# A nanobody against a mycobacterial DUF7832 protein

The target is a DUF7832 domain-containing protein from Mycobacteriaceae.

Target sequence: MPIDDAGWHYDTCSEHGLHRDHAATHIGMFFAWLAHHGLANQDNVDIAALLDRSLTPGSFLLQRYCGEIHGFMITTRGWAFSKASYRAYLEMYRHIPIIAQYPVTYAAPDTWDTYDAVAPTIQQTYAVFCAQTE

Starting nanobody, numbered sequentially along the chain: EVQLVESGGGLVQAGGSLRLSCAASGSYVFSDIVRWYRQAPGKQRELVASITRKGYADYVDSVKGRFTISRDNAENTLYLQMNSLKPEDTAVYYCWDFDKDNNDVEYWGQGTQVTVSS

All structures and changes in binding described here come from computation, not measurement.

## CDR2 and its neighbors across the binding face

The first variant is p.Asp58Arg/p.Tyr59Val, in the binder's CDR2. Asp58 rests against target Cys66, while Tyr59 only grazes target Gln63 and Cys66. Predicted binding is better than for the starting design, so this becomes the running best. Arg58 keeps the Cys66 contact, forms a salt bridge with target Asp21, and lies against target Leu62, hydrogen bonding to its backbone. Val59 stays peripheral. Arginine's reach and charge look like the explanation, although this pair alone cannot establish it.

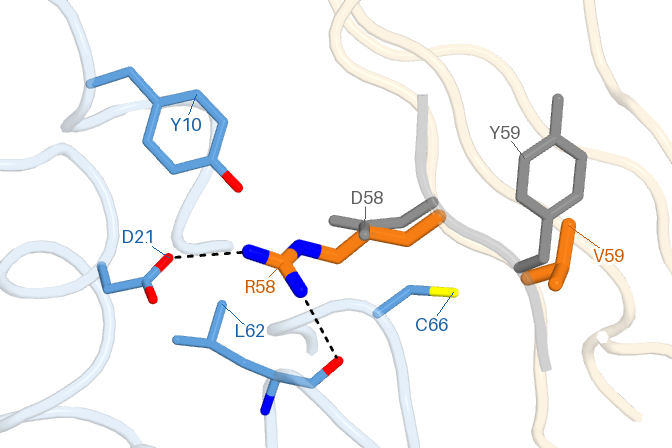
The p.Asp58Arg/p.Tyr59Val site, with old side chains in gray, new ones in orange, and target Tyr10, Asp21, Leu62 and Cys66 in blue. Dashes in these pictures mark polar contacts in a single prediction; the discussion ignores those that don't recur across predictions.

In p.Arg58Asn/p.Phe98Trp, that arginine changes along with a CDR3 phenylalanine that sits against target Met1, Pro2 and Trp8. The predicted advantage goes to the running best, by a wide margin. The variant cannot be placed reliably on the target, so its contacts are unknown. Asparagine would forfeit the salt bridge, and tryptophan may be too large for the phenylalanine's site.

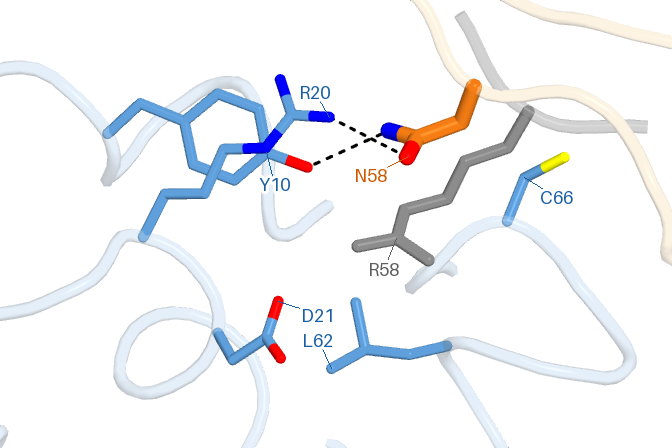
The p.Arg58Asn replacement beside target Tyr10, Arg20, Asp21, Leu62 and Cys66.

Next is p.Arg35Asp/p.Ser50Arg. Binder Arg35, in CDR1, forms salt bridges with target Asp5 and Glu68, and binder Ser50 touches target Cys66. As a result of these replacements, much of the predicted affinity is lost. No dependable binding geometry emerges. An aspartate facing acidic residues would probably be repelled, and arginine may not fit in a serine's space.

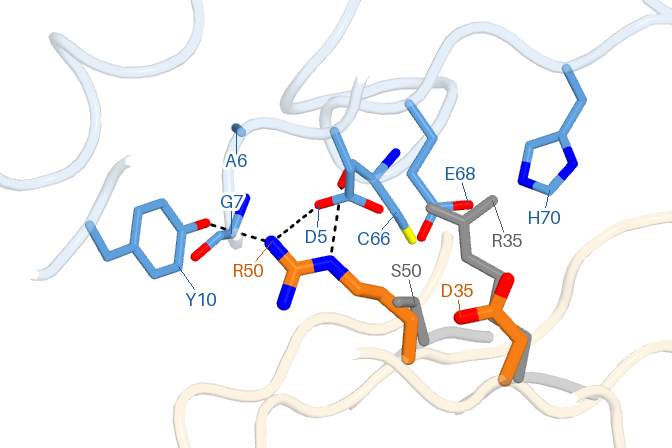
The p.Arg35Asp/p.Ser50Arg replacements among target residues including Asp5, Tyr10, Cys66 and Glu68.

The variant p.Tyr56Phe/p.Phe98Trp alters two binder aromatics: Tyr56, which lies against target Tyr10 and Arg20, and Phe98, against target Met1, Pro2 and Trp8. The computed verdict is a large loss, with the nanobody's placement uncertain. Trp98 has now appeared in two poor variants, which makes its bulk a suspect, but the missing hydroxyl at position 56 could also matter.

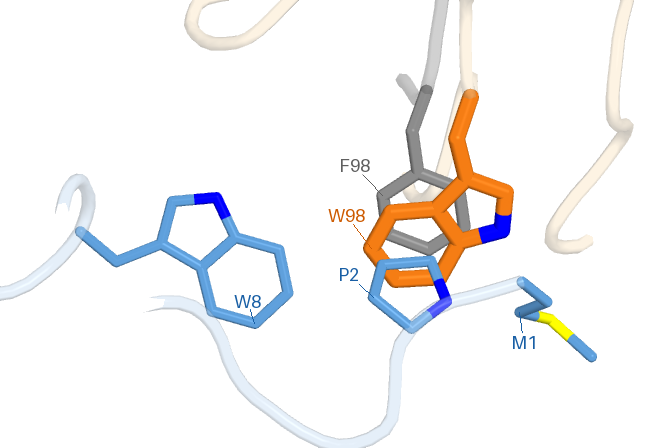
The p.Phe98Trp replacement with target Met1, Pro2 and Trp8.

With p.Tyr56Arg/p.Asp104Trp, the ring beside target Tyr10 and Arg20 changes together with a CDR3 aspartate that just brushes target Met1. Predicted affinity goes down sharply. There is no trustworthy model of the complex, but a positive charge next to target Arg20 is plausibly unfavorable, as is the added bulk at binder position 104.

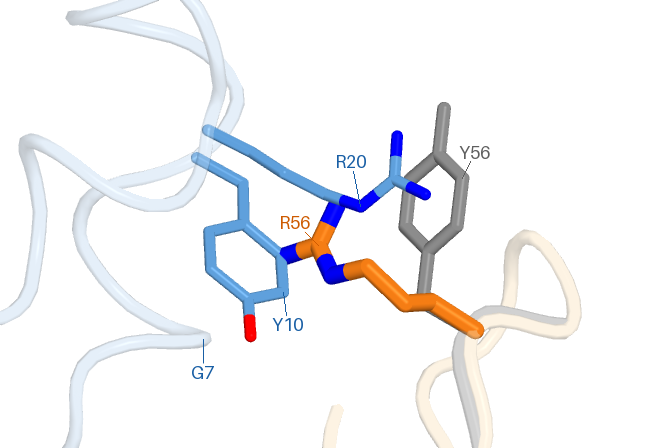
The p.Tyr56Arg replacement, laid onto the earlier design's pose, with target Gly7, Tyr10 and Arg20.

The single replacement p.Val59Tyr restores the original residue where valine makes only glancing contact with target Gln63 and Cys66. Compared with the running best, it is predicted to bind better, and it is carried forward. Tyr59 is just as peripheral, but binder Lys64 gains a hydrogen bond to the backbone of target Gln63, while binder Ile33 eases off target Trp8. The tyrosine may therefore act indirectly, through how the nanobody sits. Arg58 is now the only difference from the start, so it can take credit for the earlier gain.

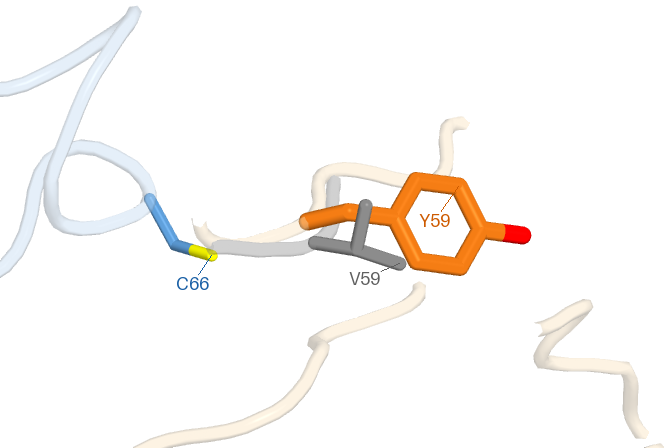
The p.Val59Tyr replacement near target Cys66.

In p.Tyr56Asp/p.Asp104Trp, the binder again changes at the tyrosine against target Tyr10 and Arg20 and at the aspartate skimming target Met1. The comparison of predicted binding strongly favors the running best, and the variant has no well-defined pose. Aspartate might complement target Arg20, but it gives up the ring's packing surface. Trp104 accompanies both charged replacements at position 56, so their effects cannot be separated from its own.

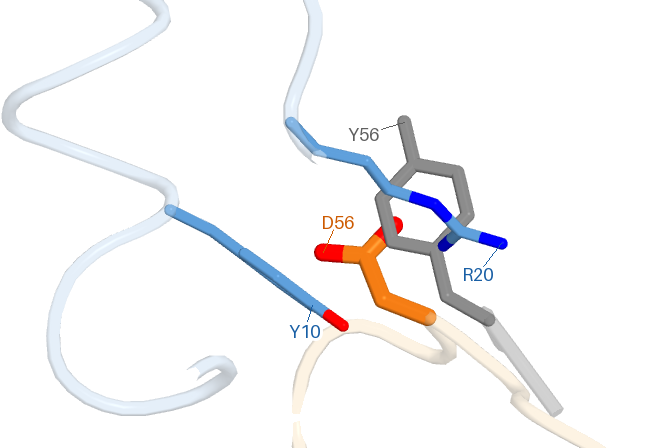
The p.Tyr56Asp replacement with target Tyr10 and Arg20.

The variant p.Thr52Arg/p.Arg58Ala stays within CDR2. Thr52 leans on target Tyr10. In the running best, Arg58 hydrogen bonds to that same tyrosine, pairs with target Asp21 and touches target Leu62 and Cys66. These replacements cost a great deal of predicted affinity, and the complex cannot be modelled with confidence. Alanine cannot supply arginine's polar contacts, and a long side chain at position 52 may crowd target Tyr10.

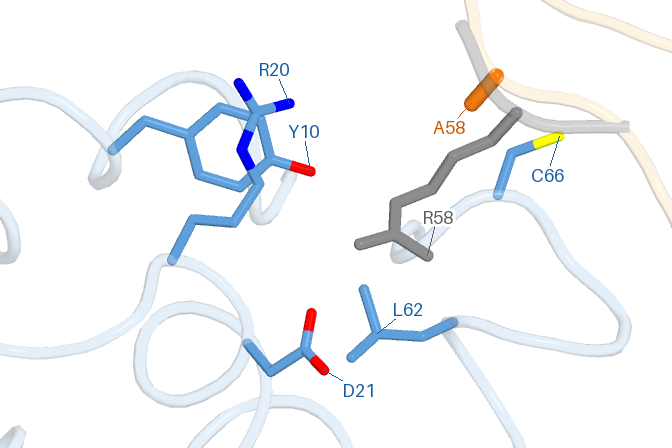
The p.Arg58Ala replacement with target Tyr10, Arg20, Asp21, Leu62 and Cys66.

Then comes p.Arg35Lys/p.Tyr56Trp, at the binder arginine bridging target Asp5 and Glu68 and the tyrosine against target Tyr10 and Arg20. The prediction is a gain, and both replacements enter the running best. Lys35 keeps the salt bridges without arginine's packing against Glu68, and Trp56 has the same partners as the tyrosine. Binder Arg58 now lies close to the like charge of target Arg20. A slimmer cation or a broader ring could improve the fit, but the contacts do not say which.

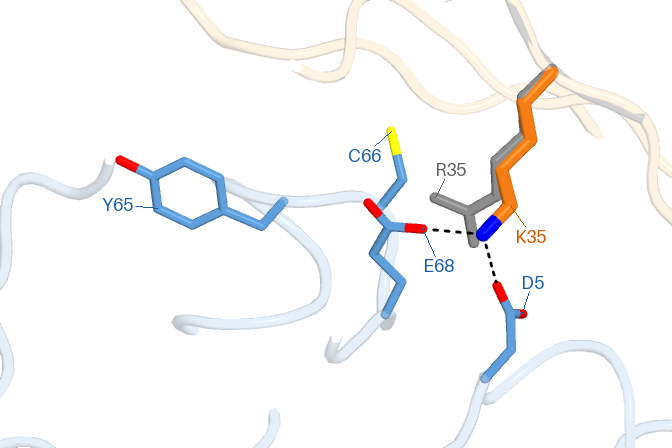
The p.Arg35Lys replacement with target Asp5, Tyr65, Cys66 and Glu68.

## CDR3 and the target's N-terminus

The variant p.Tyr59Arg/p.Glu106Tyr changes binder Tyr59, at the fringe of target Gln63 and Cys66, and CDR3's Glu106. The glutamate rests on target Met1 and hydrogen bonds to its backbone and to target His70. Expected affinity falls steeply, and no reliable pose is found. Tyrosine probably cannot reproduce the carboxylate's hydrogen bonds, though losing Tyr59 may contribute.

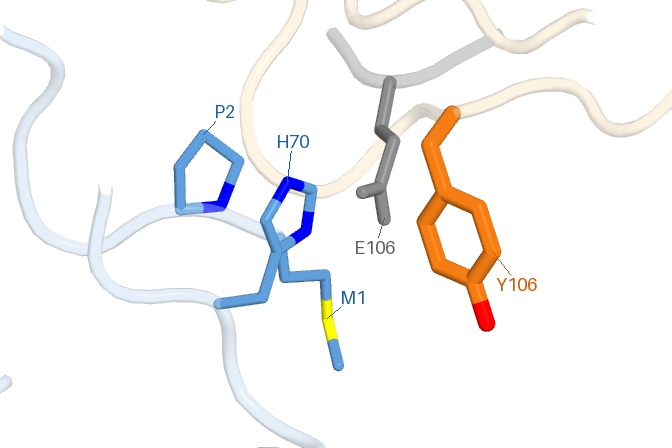
The p.Glu106Tyr replacement with target Met1, Pro2 and His70.

On its own, p.Asp104Thr replaces the binder aspartate that scarcely reaches target Met1. Predicted binding is about equivalent to that of the running best, which is retained. Thr104 is equally marginal, and binder Glu106 picks up a contact with target Pro2. The negative charge at position 104 appears dispensable.

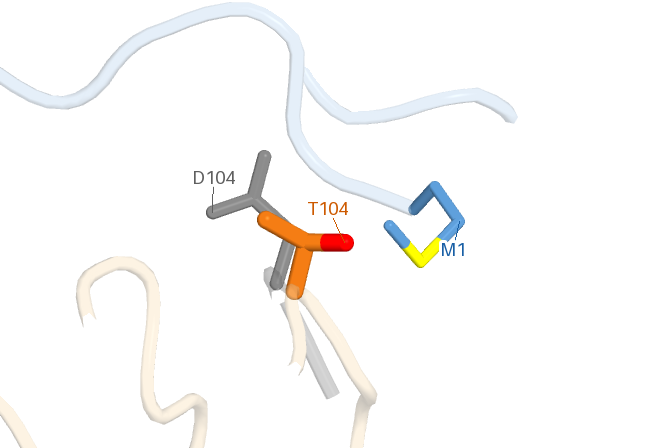
The p.Asp104Thr replacement near target Met1.

With p.Phe98Leu, an aliphatic side chain replaces the binder ring that meets target Met1, Pro2 and Trp8. The running best has the advantage in predicted binding. Leu98 still reaches Met1 and Trp8 but loses Pro2, which suggests that this hydrophobic patch needs the extent and flat shape of a phenyl ring.

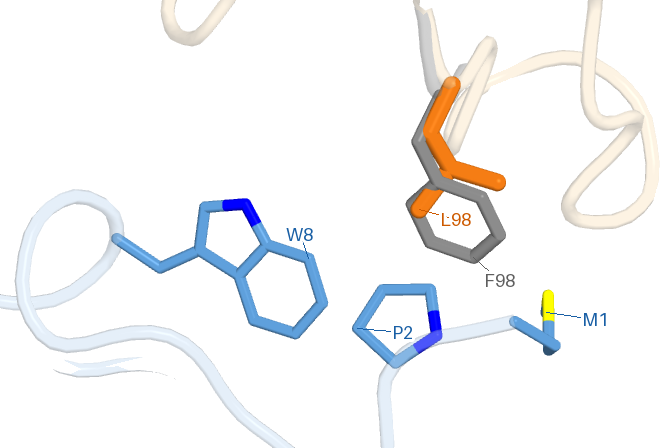
The p.Phe98Leu replacement with target Met1, Pro2 and Trp8.

The pair p.Asp104Asn/p.Glu106Ile neutralizes two CDR3 acids: Asp104, at the edge of target Met1, and Glu106, hydrogen bonded to that residue's backbone and to target His70. The result is a large loss of computed affinity, with no convincing placement of the nanobody. Since position 104 tolerates threonine, the likelier cause is isoleucine, whose side chain cannot hydrogen bond. It is not tested alone, however.

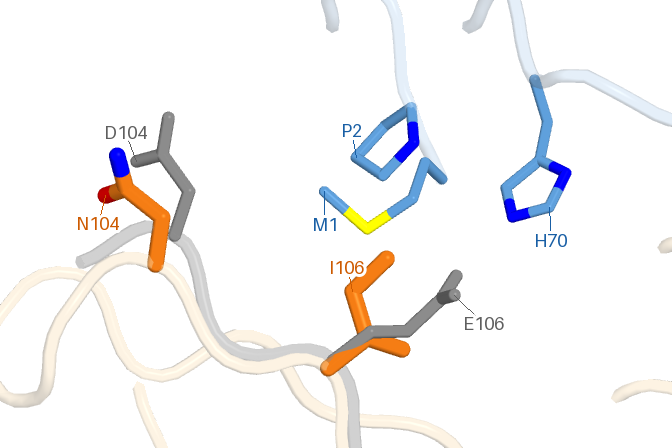
The p.Asp104Asn/p.Glu106Ile replacements, laid onto the earlier design's pose, with target Met1, Pro2 and His70.

## CDR1 and the surrounding loops

In p.Ile33Thr/p.Trp56Tyr, the binder residues replaced are Ile33, against target Gly7 and Trp8, and Trp56, against target Tyr10 and Arg20. The computed verdict is roughly neutral, and the running best stands. Thr33 only skims target Asp5, Gly7 and Trp8, while Tyr56 keeps the tryptophan's partners. Unless opposing effects cancel, Ile33's packing matters little and either ring serves at position 56.

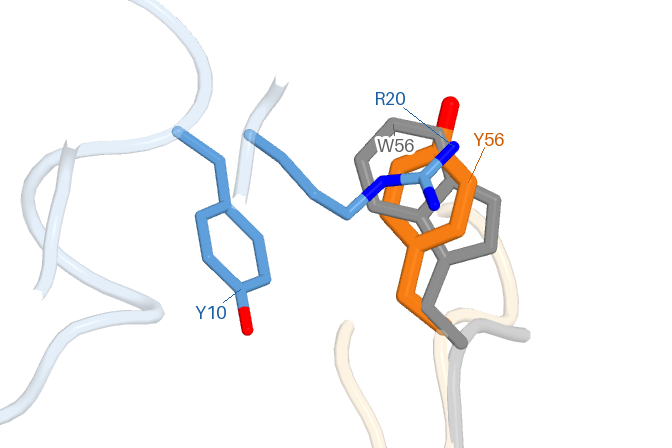
The p.Trp56Tyr replacement with target Tyr10 and Arg20.

The replacement p.Lys35Arg returns arginine to the binder site where lysine pairs with target Asp5 and Glu68. Predicted affinity drops a long way. Yet Arg35 keeps the salt bridges, lies against Glu68 and adds a hydrogen bond to the backbone of target Cys66, so the contacts do not explain the result. The comparison does isolate lysine as the preferred residue, at least with Trp56 present.

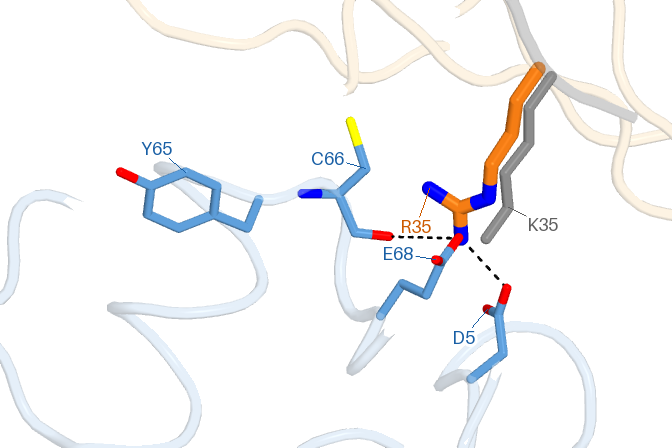
The p.Lys35Arg replacement with target Asp5, Tyr65, Cys66 and Glu68.

The variant p.Arg58Asp/p.Tyr59Asp puts two acids into CDR2. Arg58 engages target Tyr10, Asp21, Leu62 and Cys66 while sitting near target Arg20, and Tyr59 grazes target Gln63 and Cys66. Modelled binding is worse than for the running best. Asp58 forms a salt bridge with Arg20 and keeps the Tyr10 and Cys66 contacts, but loses Asp21 and Leu62. Framework hydrogen bonds to target Asn41 and Asn44 also disappear, and Asp59 stays peripheral. The new ion pair apparently does not make up for removing the arginine and tyrosine.

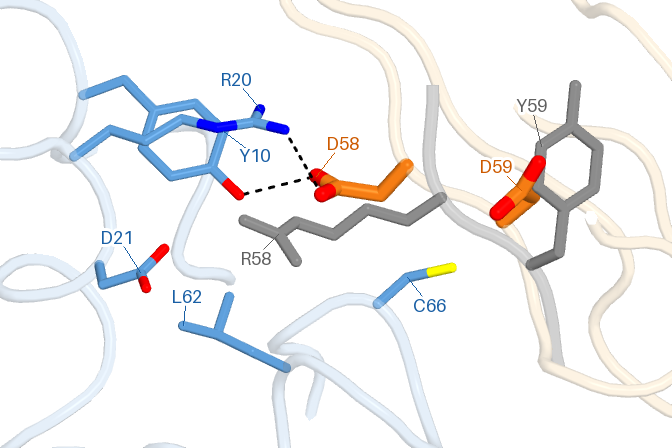
The p.Arg58Asp/p.Tyr59Asp replacements with target Tyr10, Arg20, Asp21, Leu62 and Cys66.

In p.Tyr59Asp/p.Phe98Thr, the binder tyrosine bordering target Gln63 and Cys66 changes along with the phenylalanine on target Met1, Pro2 and Trp8. Predicted binding favors the running best. Asp59 remains marginal, Thr98 hardly reaches Met1 and Trp8, and binder Asp104 gains a salt bridge with target Lys83. Lost hydrophobic packing would agree with the leucine result, although Asp59 may share the blame.

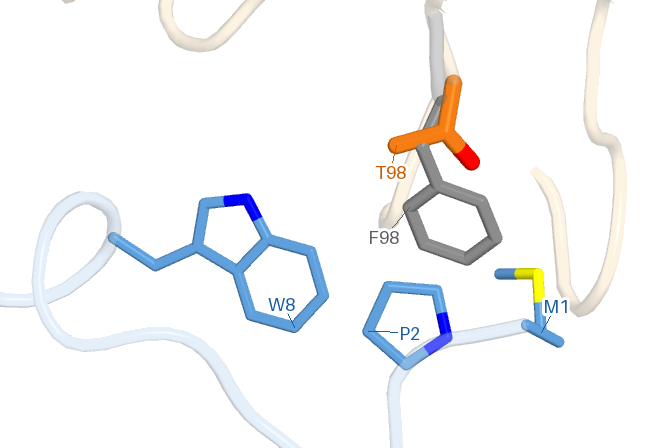
The p.Phe98Thr replacement with target Met1, Pro2 and Trp8.

## The whole interface

The best design overall is p.Arg35Lys/p.Tyr56Trp/p.Asp58Arg relative to the start. It is predicted to bind far better than the starting nanobody, and its interface is modelled with confidence.

Final sequence: EVQLVESGGGLVQAGGSLRLSCAASGSYVFSDIVKWYRQAPGKQRELVASITRKGWARYVDSVKGRFTISRDNAENTLYLQMNSLKPEDTAVYYCWDFDKDNNDVEYWGQGTQVTVSS

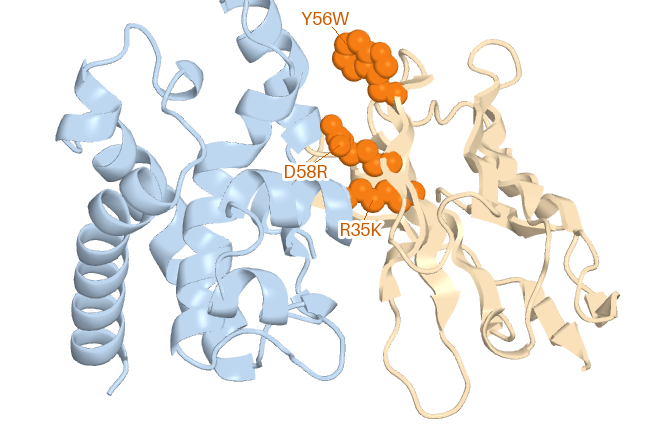
The final complex, with the target in pale blue, the binder in pale orange, and side chains that differ from the start as orange spheres.

The predictions favor two well-placed positive charges on the binder: lysine at 35, pairing with target Asp5 and Glu68, and arginine at 58, reaching target Asp21 while lying against Leu62 and Cys66. They favor phenylalanine at 98 for target Met1, Pro2 and Trp8, and tyrosine over valine at 59 despite its slight contact. Paired replacements also suggest tryptophan or tyrosine at 56, against target Tyr10 and Arg20, and glutamate at 106 for the target's Met1 backbone and His70. Binder framework residues Tyr37, Arg45 and Trp108 cover target Phe72, and binder Lys54 and Asp61 pair with target Asp11 and Arg64, but none of these is varied.

Binder positions 33 and 104 appear to accept threonine. The predictions argue against arginine at 35 alongside Trp56, and against a smaller side chain at 98. With less certainty, because these changes come in pairs, they also disfavor an acid at 35, arginine at 50 or 52, a charge at 56, a short side chain at 58, tryptophan at 98 or 104, and tyrosine or isoleucine at 106.